Side-chain requirements for a nanobody against RecX

A protein surface that mixes charged and greasy side chains poses a problem of compensation. A binder gains by covering the nonpolar parts, but each polar group it strips of water needs a new partner. The target here, the regulatory protein RecX from Desulfobotulus, is rich in both kinds of residue.

Target sequence: MSEDLSASQKNALAMALAMLSRRSLSRMELHRRLLKKGVGEKDADSVLTICMERGYIDENERAFQIVQSALRSGYGPRRIHADLRKGGIPDDLGERMLEESLKESGENILTRTALRKLSTIHENNPLKRKAKLYRFLISRGFPSPDILDFIQTLD

Starting nanobody sequence: QVQLQESGGGLVQAGGSLRLSCAASGYSFTIYLMGWYRQAPGKEREFVAAIDSDGTAGYADSVKGRFTISRDNAKNTVYLQMNSLKPEDTAVYYCAAHRLLRGRTSYWGQGTQVTVSS

Computed backbone of the complex, before any changes:
Amino acid sequence: MSEDLSASQKNALAMALAMLSRRSLSRMELHRRLLKKGVGEKDADSVLTICMERGYIDENERAFQIVQSALRSGYGPRRIHADLRKGGIPDDLGERMLEESLKESGENILTRTALRKLSTIHENNPLKRKAKLYRFLISRGFPSPDILDFIQTLD
Amino acid sequence: QVQLQESGGGLVQAGGSLRLSCAASGYSFTIYLMGWYRQAPGKEREFVAAIDSDGTAGYADSVKGRFTISRDNAKNTVYLQMNSLKPEDTAVYYCAAHRLLRGRTSYWGQGTQVTVSS
Repeated sequence: MSEDLSASQKNALAMALAMLSRRSLSRMELHRRLLKKGVGEKDADSVLTICMERGYIDENERAFQIVQSALRSGYGPRRIHADLRKGGIPDDLGERMLEESLKESGENILTRTALRKLSTIHENNPLKRKAKLYRFLISRGFPSPDILDFIQTLD
Repeated sequence: QVQLQESGGGLVQAGGSLRLSCAASGYSFTIYLMGWYRQAPGKEREFVAAIDSDGTAGYADSVKGRFTISRDNAKNTVYLQMNSLKPEDTAVYYCAAHRLLRGRTSYWGQGTQVTVSS
């Protein structure tokens, strides 16, 4: 920083560092949290710039964490894209991170999620069982064509 | 291409056990969802059990607690341990391999007969 920080900027930076020490945040997440704490927009913008310049914000790491958390919980691409957007991750970064994570896993997340759910469904009627599984997988953000491909393996 | 060969079928008394095997050849076994299915005379084929590459298993309600699916990736083989067999388990049992990456490709075995006498 080429100029001295004001007292209000120093206080805002201290808040930002405390937030970042607890968890990774995107630029958008940090900015929003500073505003909610009553930091003025000018000070929030200045502190965000400082945090970016000093490397305290790593959006690649944040995107990775969002994707990995969703995959562990058995969520599909549509839900993960929504989570990435909600987390303030740029679309191009989010798409690259998701693509790389799915290639690295080498596993079919839909299949694993579906088999785990199937063992908890208490329904003797095969058609009703498939309908319950379909609704569940849709709610998890999996594409309908992929769900239907899996459901056909139950025939 | 994937070729599947079932074995271990036969005649067994009610309450008995059988273990079916399905040997796979001609591919990387670990990329497939493996499944067991059965078809009784005059009925449609029905799902019995499936297992993915890391061992996560799912079952039809009619066989939960009695049947166990497993896989041995080193031997390219999937098994179905069938305990507490009932006459209604009588069917031809088929093994299938499904690849669900970028659509669905499925390969089927020829089947093995299981007959459970009362």

All structures and binding outcomes here are computational predictions, not measurements. Residues are numbered sequentially along each chain, not by an antibody scheme. Each trial modified the best design so far, termed the incumbent, and was compared with it. The first incumbent was the starting nanobody, which had no reliable placement on the target.

Trial 1. Taken alone, the G58K variant was predicted to bind less tightly than the incumbent. The substitution put a long, cationic side chain into the binder's CDR2, where glycine had offered none. Neither design was placed reliably, so contacts could not explain the loss.

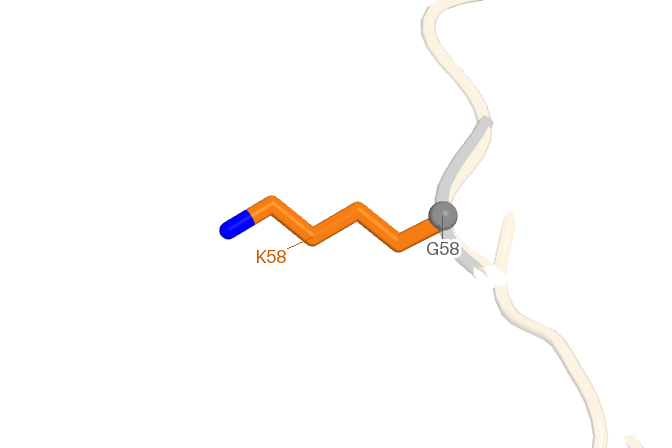
G58K, with the old binder laid onto the new pose and no target residue near enough to draw; close-ups show old side chains in gray, new ones in orange and target residues in blue. Dashes in these pictures mark polar contacts in a single prediction; only those that persist from model to model count as bonds in the text.

Trial 2. The change was G58L, and its predicted effect was a looser hold on the target. A hydrophobic side chain at the same position also left the binding mode unresolved, and the starting design was retained.

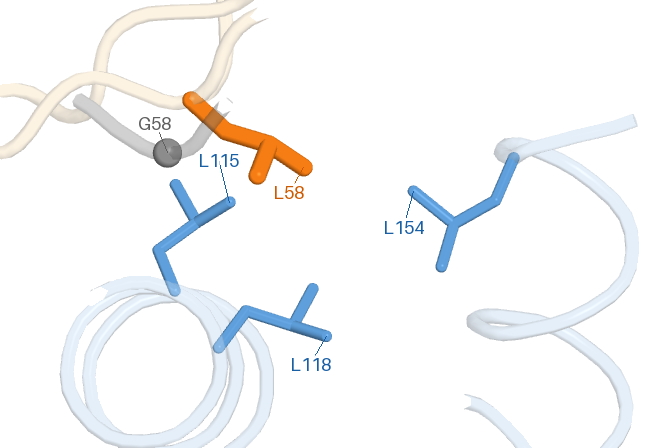
G58L with target residues L115, L118 and L154.

Trial 3. The binder with S53G+G58L underperformed the incumbent in the prediction. Removing a CDR2 hydroxyl alongside the leucine substitution still gave no dependable complex to interpret.

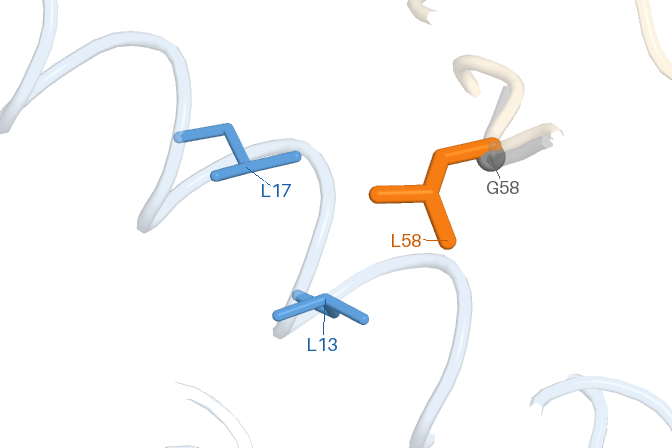
G58L with target residues L13 and L17, the old binder laid onto the new pose.

Trial 4. The D54E+G103S variant was expected to bind less tightly than the incumbent. It lengthened an acidic side chain in CDR2 and replaced a flexible glycine in CDR3. Its placement remained uncertain, and the two effects could not be separated.

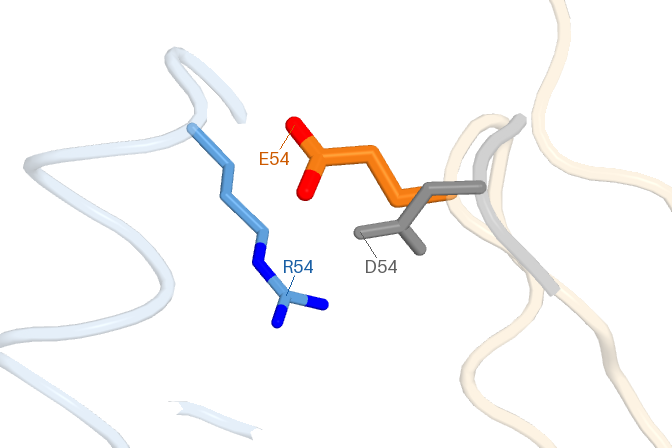
D54E with target residue R54, the old binder laid onto the new pose.

Trial 5. With D52N+R99K, the modelled hold on the target became far tighter, and this variant became the incumbent. A well-defined complex appeared for the first time. The binder's N52, in CDR2, rested against target T111, while its K99, in CDR3, made no persistent contact. Asparagine keeps roughly the shape of aspartate without the charge, which plausibly made it cheaper to bury against a neutral threonine. Neither substitution was tested alone, however, so the gain belonged to the pair.

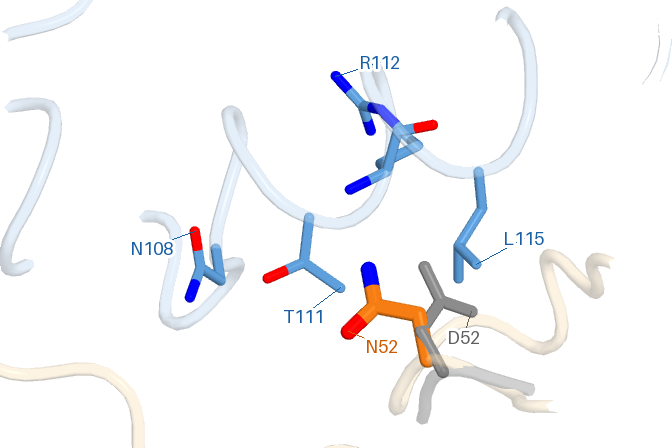
D52N with target residues N108, T111, R112 and L115.

Trial 6. The binder with N52Q+G58W was predicted to fall far short of the incumbent. Previously, its N52 had lain against target T111 and its G58 had grazed target L115; afterwards no reliable complex remained. Both substitutions added volume, so crowding by the longer amide, the indole ring or both was a reasonable inference.

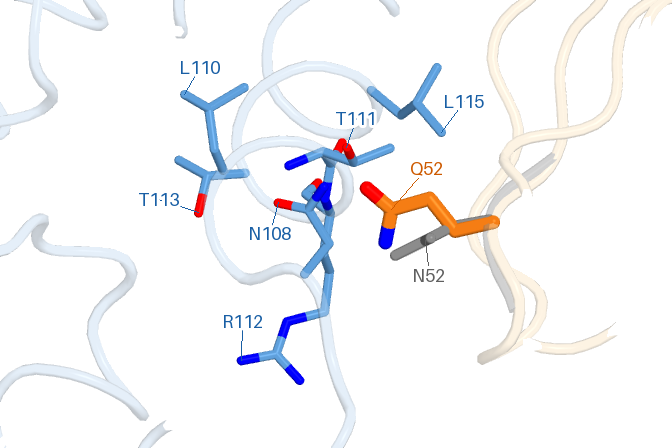
N52Q with target residues N108, L110, T111, R112, T113 and L115, the variant laid onto the earlier design's pose.

Trial 7. The L100F+R102K variant, altered in CDR3, was expected to bind less tightly than the incumbent. The binder's L100 had leaned on target D149 and F150. Phenylalanine kept those contacts, reached target E107 and T153, and formed a backbone hydrogen bond to E107. Binder position 102 had no lasting partner in either form. Elsewhere, binder T56 met target R116, but the salt bridge between binder D61 and target R129 disappeared. The broader contact of the ring thus brought no net benefit in this pairing, for reasons the contacts left unclear.

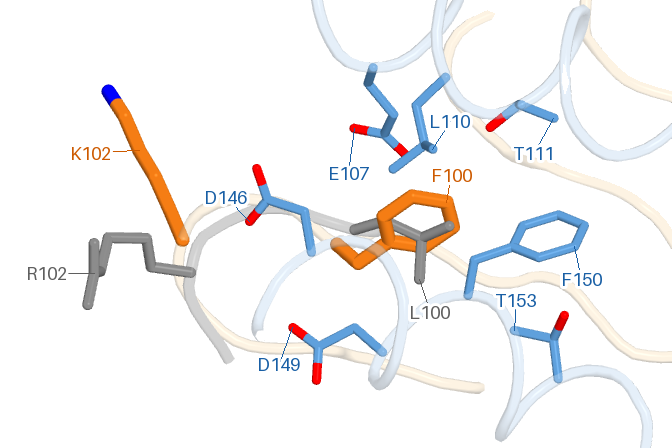
L100F+R102K with target residues E107, L110, T111, D146, D149, F150 and T153.

Trial 8. The change was A57P+G58S, and the computed hold on the target was far looser. Binder A57 and G58 had both brushed target L115, whereas the variant could not be placed with confidence. Proline restricts the backbone and removes an amide hydrogen, and serine would bring a hydroxyl toward a hydrocarbon surface. Either might have disturbed this stretch of CDR2.

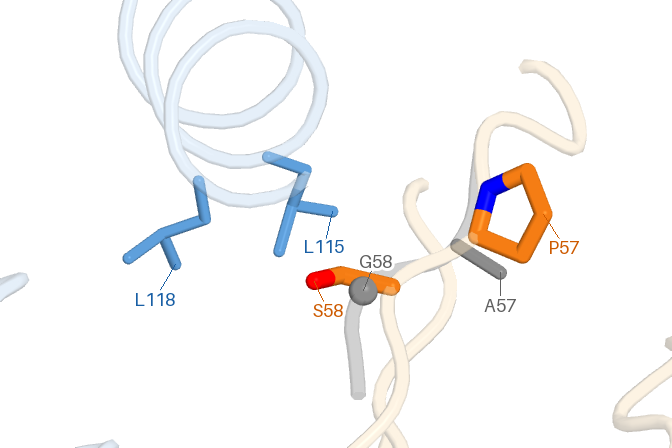
A57P+G58S with target residues L115 and L118.

Trial 9. The binder with T56S+L100G underperformed the incumbent in the model. Its T56 had sat against target R112, but serine only skimmed target R112, L115 and R116. Glycine at binder position 100 made a backbone hydrogen bond to target E107 while giving up the leucine's contact with D149 and F150. Binder R104 also lost target D149 and Q152, and the bridge from binder D61 to target R129 broke. New hydrogen bonds from binder A57 and K64 to target residues L118, S119 and I121 apparently did not compensate for trimming the side chains.

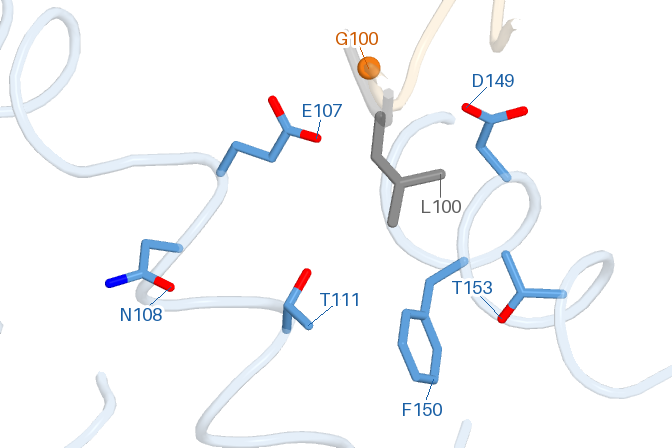
L100G with target residues E107, N108, T111, D149, F150 and T153.

Trial 10. Taken alone, G58L was again predicted to bind less tightly, this time against the incumbent carrying D52N+R99K. Where glycine had only grazed target L115, leucine nestled against L115 and L118, a chemically sensible match. Its neighbours rearranged, however. Binder F47 lost target L118, binder D54 switched its salt bridge from target R112 to R116, and binder T56 moved from R112 to L115. Although binder L100 gained target T153, the rearrangement may have cost more than the new packing supplied.

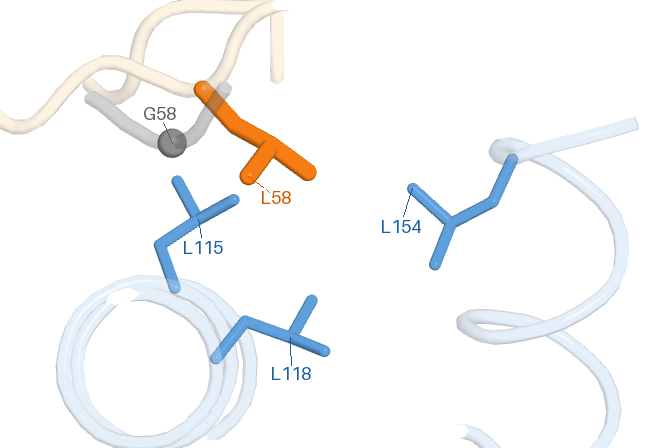
G58L with target residues L115, L118 and L154.

Trial 11. The change was D54E, and its predicted effect was a tighter hold, so it was carried forward. The binder's aspartate had lain against target R112 and formed a salt bridge with it. Glutamate preserved the bridge and lay along target N108 instead. Binder N52 now hydrogen-bonded to target T111, and binder K64 engaged target L118 and S119, although binder D61 lost target R129. The extra methylene probably let the acid reach the arginine while its neighbours settled more favorably. The benefit presumably required this binding mode, since D54E had accompanied a loss in trial 4.

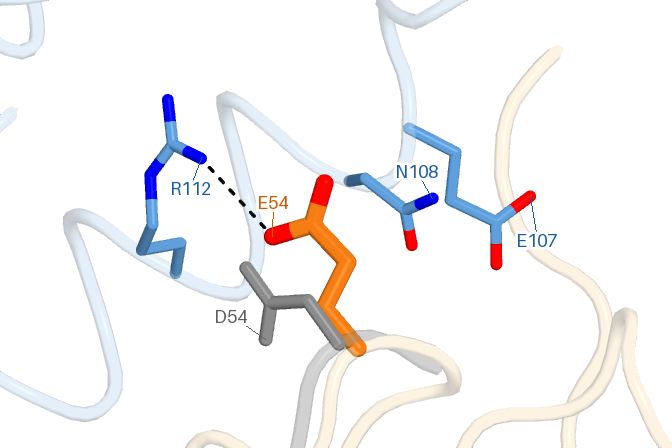
D54E with target residues E107, N108 and R112.

Trial 12. The binder with S53G+L101Y was predicted to underperform the incumbent by a wide margin. Its S53 had hydrogen-bonded to target N108, which glycine only brushed. In CDR3, L101 had covered target G106, E107 and D146; tyrosine kept only E107, adding a backbone hydrogen bond to it. Also lost were a salt bridge that binder K99 had by then formed with target E107 and a hydrogen bond from binder K64 to the backbone of target I121. The aromatic ring may have fitted the leucine's site poorly, but the substitutions were not separated.

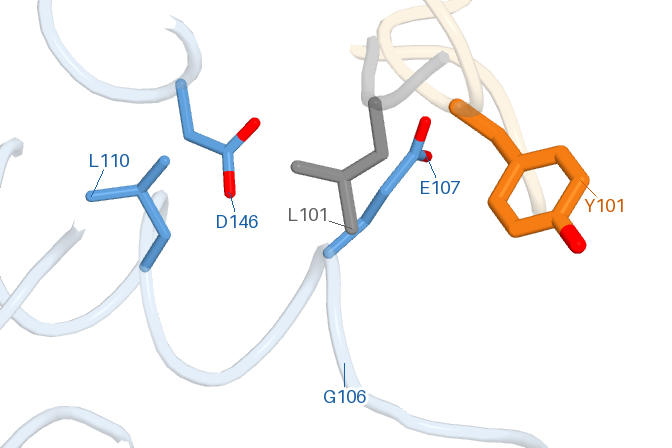
L101Y with target residues G106, E107, L110 and D146.

Trial 13. The G58A+L101I variant was expected to bind about as tightly as the incumbent, and it was not adopted. Alanine turned glancing contacts with target L115 and S119 into packing against L115 and L118. Isoleucine retained target E107 and D146 and exchanged G106 for L110. Binder T56 gained target L115, while binder F47 and K64 lost their contacts with target L118 and K64 also lost S119. These modest aliphatic changes seemed to be tolerated, though opposing effects could have cancelled.

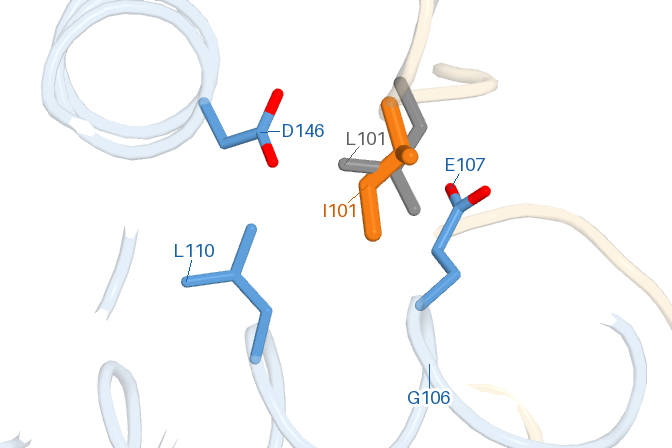
L101I with target residues G106, E107, L110 and D146.

Trial 14. The change was S28G, and the modelled hold was neither appreciably tighter nor looser. This CDR1 position had no steady partner on the target as either serine or glycine, consistent with its indifference to the substitution. The incumbent stood.

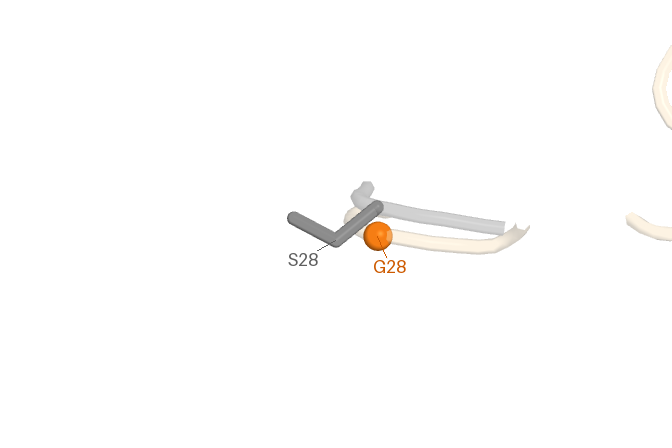
S28G, with no target residue near enough to draw.

Trial 15. The binder with A50M+H98T fell far below the incumbent in predicted binding. In CDR2, A50 had lightly touched target L115, and in CDR3, H98 had rested on target T153. The variant docked differently, with methionine against target A14, L17 and A18 and threonine just reaching target S21. Added bulk at position 50, loss of the histidine ring or both may have made the earlier arrangement untenable.

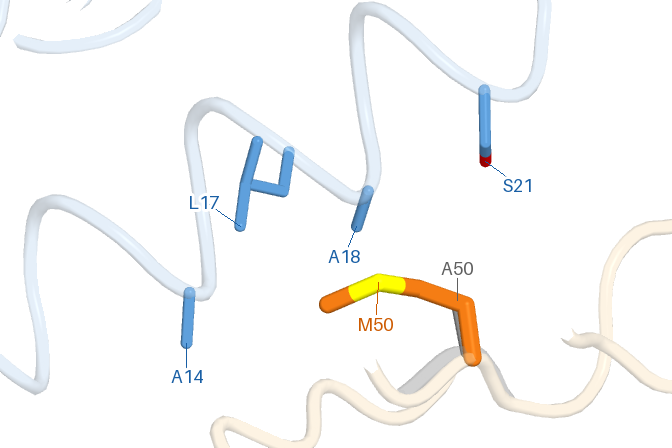
A50M with target residues A14, L17, A18 and S21, the old binder laid onto the new pose.

Trial 16. The S53G+G58L variant was predicted to bind more tightly than the incumbent, and replaced it. Leucine, in place of a glycine that had skimmed target L115 and S119, settled against L115 and L118. G53 bonded to target N108 through its backbone, replacing the serine's hydrogen bond. Binder T30 and N52 also gained hydrogen bonds to N108, and binder I31 met target E107. These gains apparently outweighed the loss of target L118 by binder F47 and K64, and of target D155 by binder Y37. The same pair had lost ground in trial 3, as had G58L alone in trials 2 and 10, so context mattered. Glycine may have let CDR2 accommodate the leucine, and E54 may have helped to retain target R112, but neither idea was tested separately.

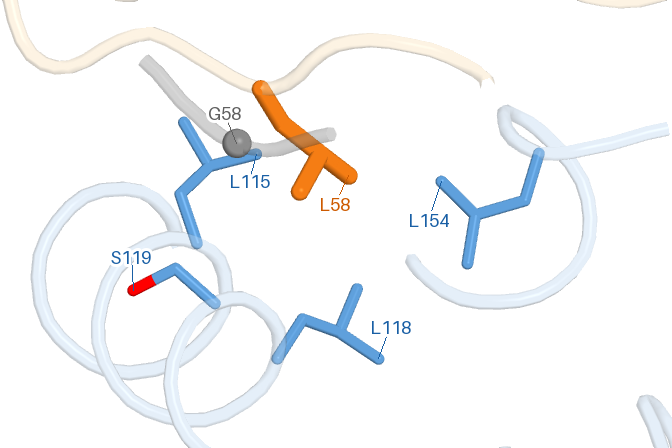
G58L with target residues L115, L118, S119 and L154.

Trial 17. The change was L100E, and the computed hold on the target was far looser. The binder's leucine had lain against target L110, D149 and F150, with its backbone hydrogen-bonded to target E107. With glutamate, the complex was no longer reliably defined. A carboxylate there would be partly buried against nonpolar side chains and flanked by acids, so desolvation and repulsion were the likely causes.

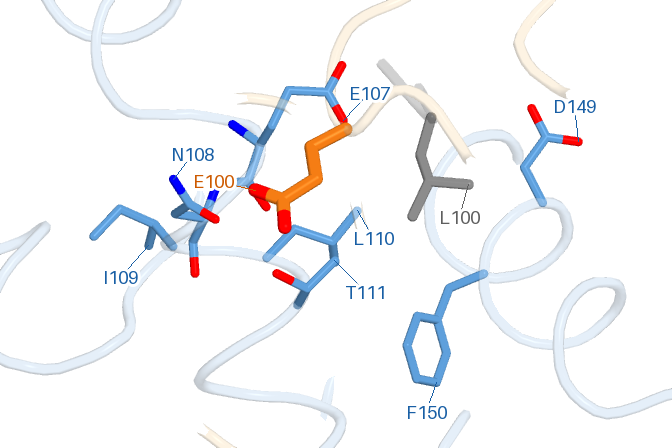
L100E with target residues E107, N108, I109, L110, T111, D149 and F150, the variant laid onto the earlier design's pose.

The best design overall was that of trial 16, carrying D52N+S53G+D54E+G58L+R99K. It had a confidently modelled interface and was predicted to bind far better than the starting nanobody.

Final nanobody sequence: QVQLQESGGGLVQAGGSLRLSCAASGYSFTIYLMGWYRQAPGKEREFVAAINGEGTALYADSVKGRFTISRDNAKNTVYLQMNSLKPEDTAVYYCAAHKLLRGRTSYWGQGTQVTVSS

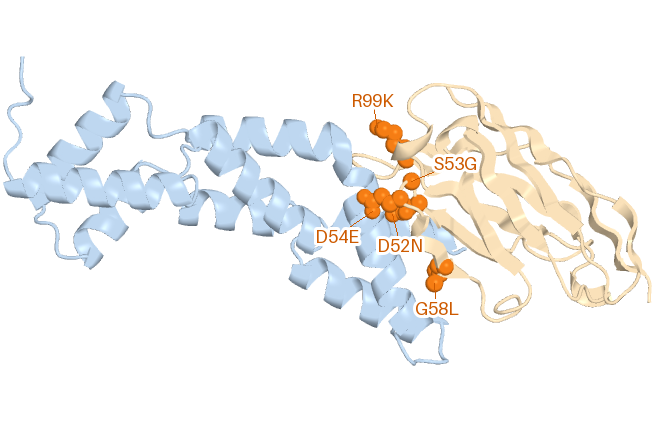
The whole final complex, with the target in pale blue, the binder in pale orange and side chains that differ from the start as orange spheres.

The predictions favored a binder spanning two helical stretches of RecX, G106 to L118 and D146 to L154. Along the first, they favored a short neutral amide at binder position 52, bonding to target N108 and T111, and glutamate at 54, reaching target R112. Threonine at 56 lay against R112 and L115. Leucine at 58 covered target L115 and L118, but was favored only together with glycine at 53 and the earlier substitutions.

Between the stretches, the predictions favored aliphatic side chains in CDR3. Binder L100 covered target L110, D149 and F150, binder L101 covered G106, E107 and D146, and both bonded to E107 through their backbones. Binder L33, Y37 and H98 converged on target T153, F47 met target L154, and R104 engaged target D149 and Q152, although none of these binder residues was varied alone.

The clearest thing to avoid was an acid at binder position 100. On the weaker evidence of paired substitutions, the predictions also disfavored glycine at 100, aromatic rings at 58, 100 or 101, longer side chains at 50 or 52, proline at 57, and smaller residues at 56 or 98. Added contacts alone did not ensure a predicted gain, which appeared to depend on how well the neighbouring interactions survived.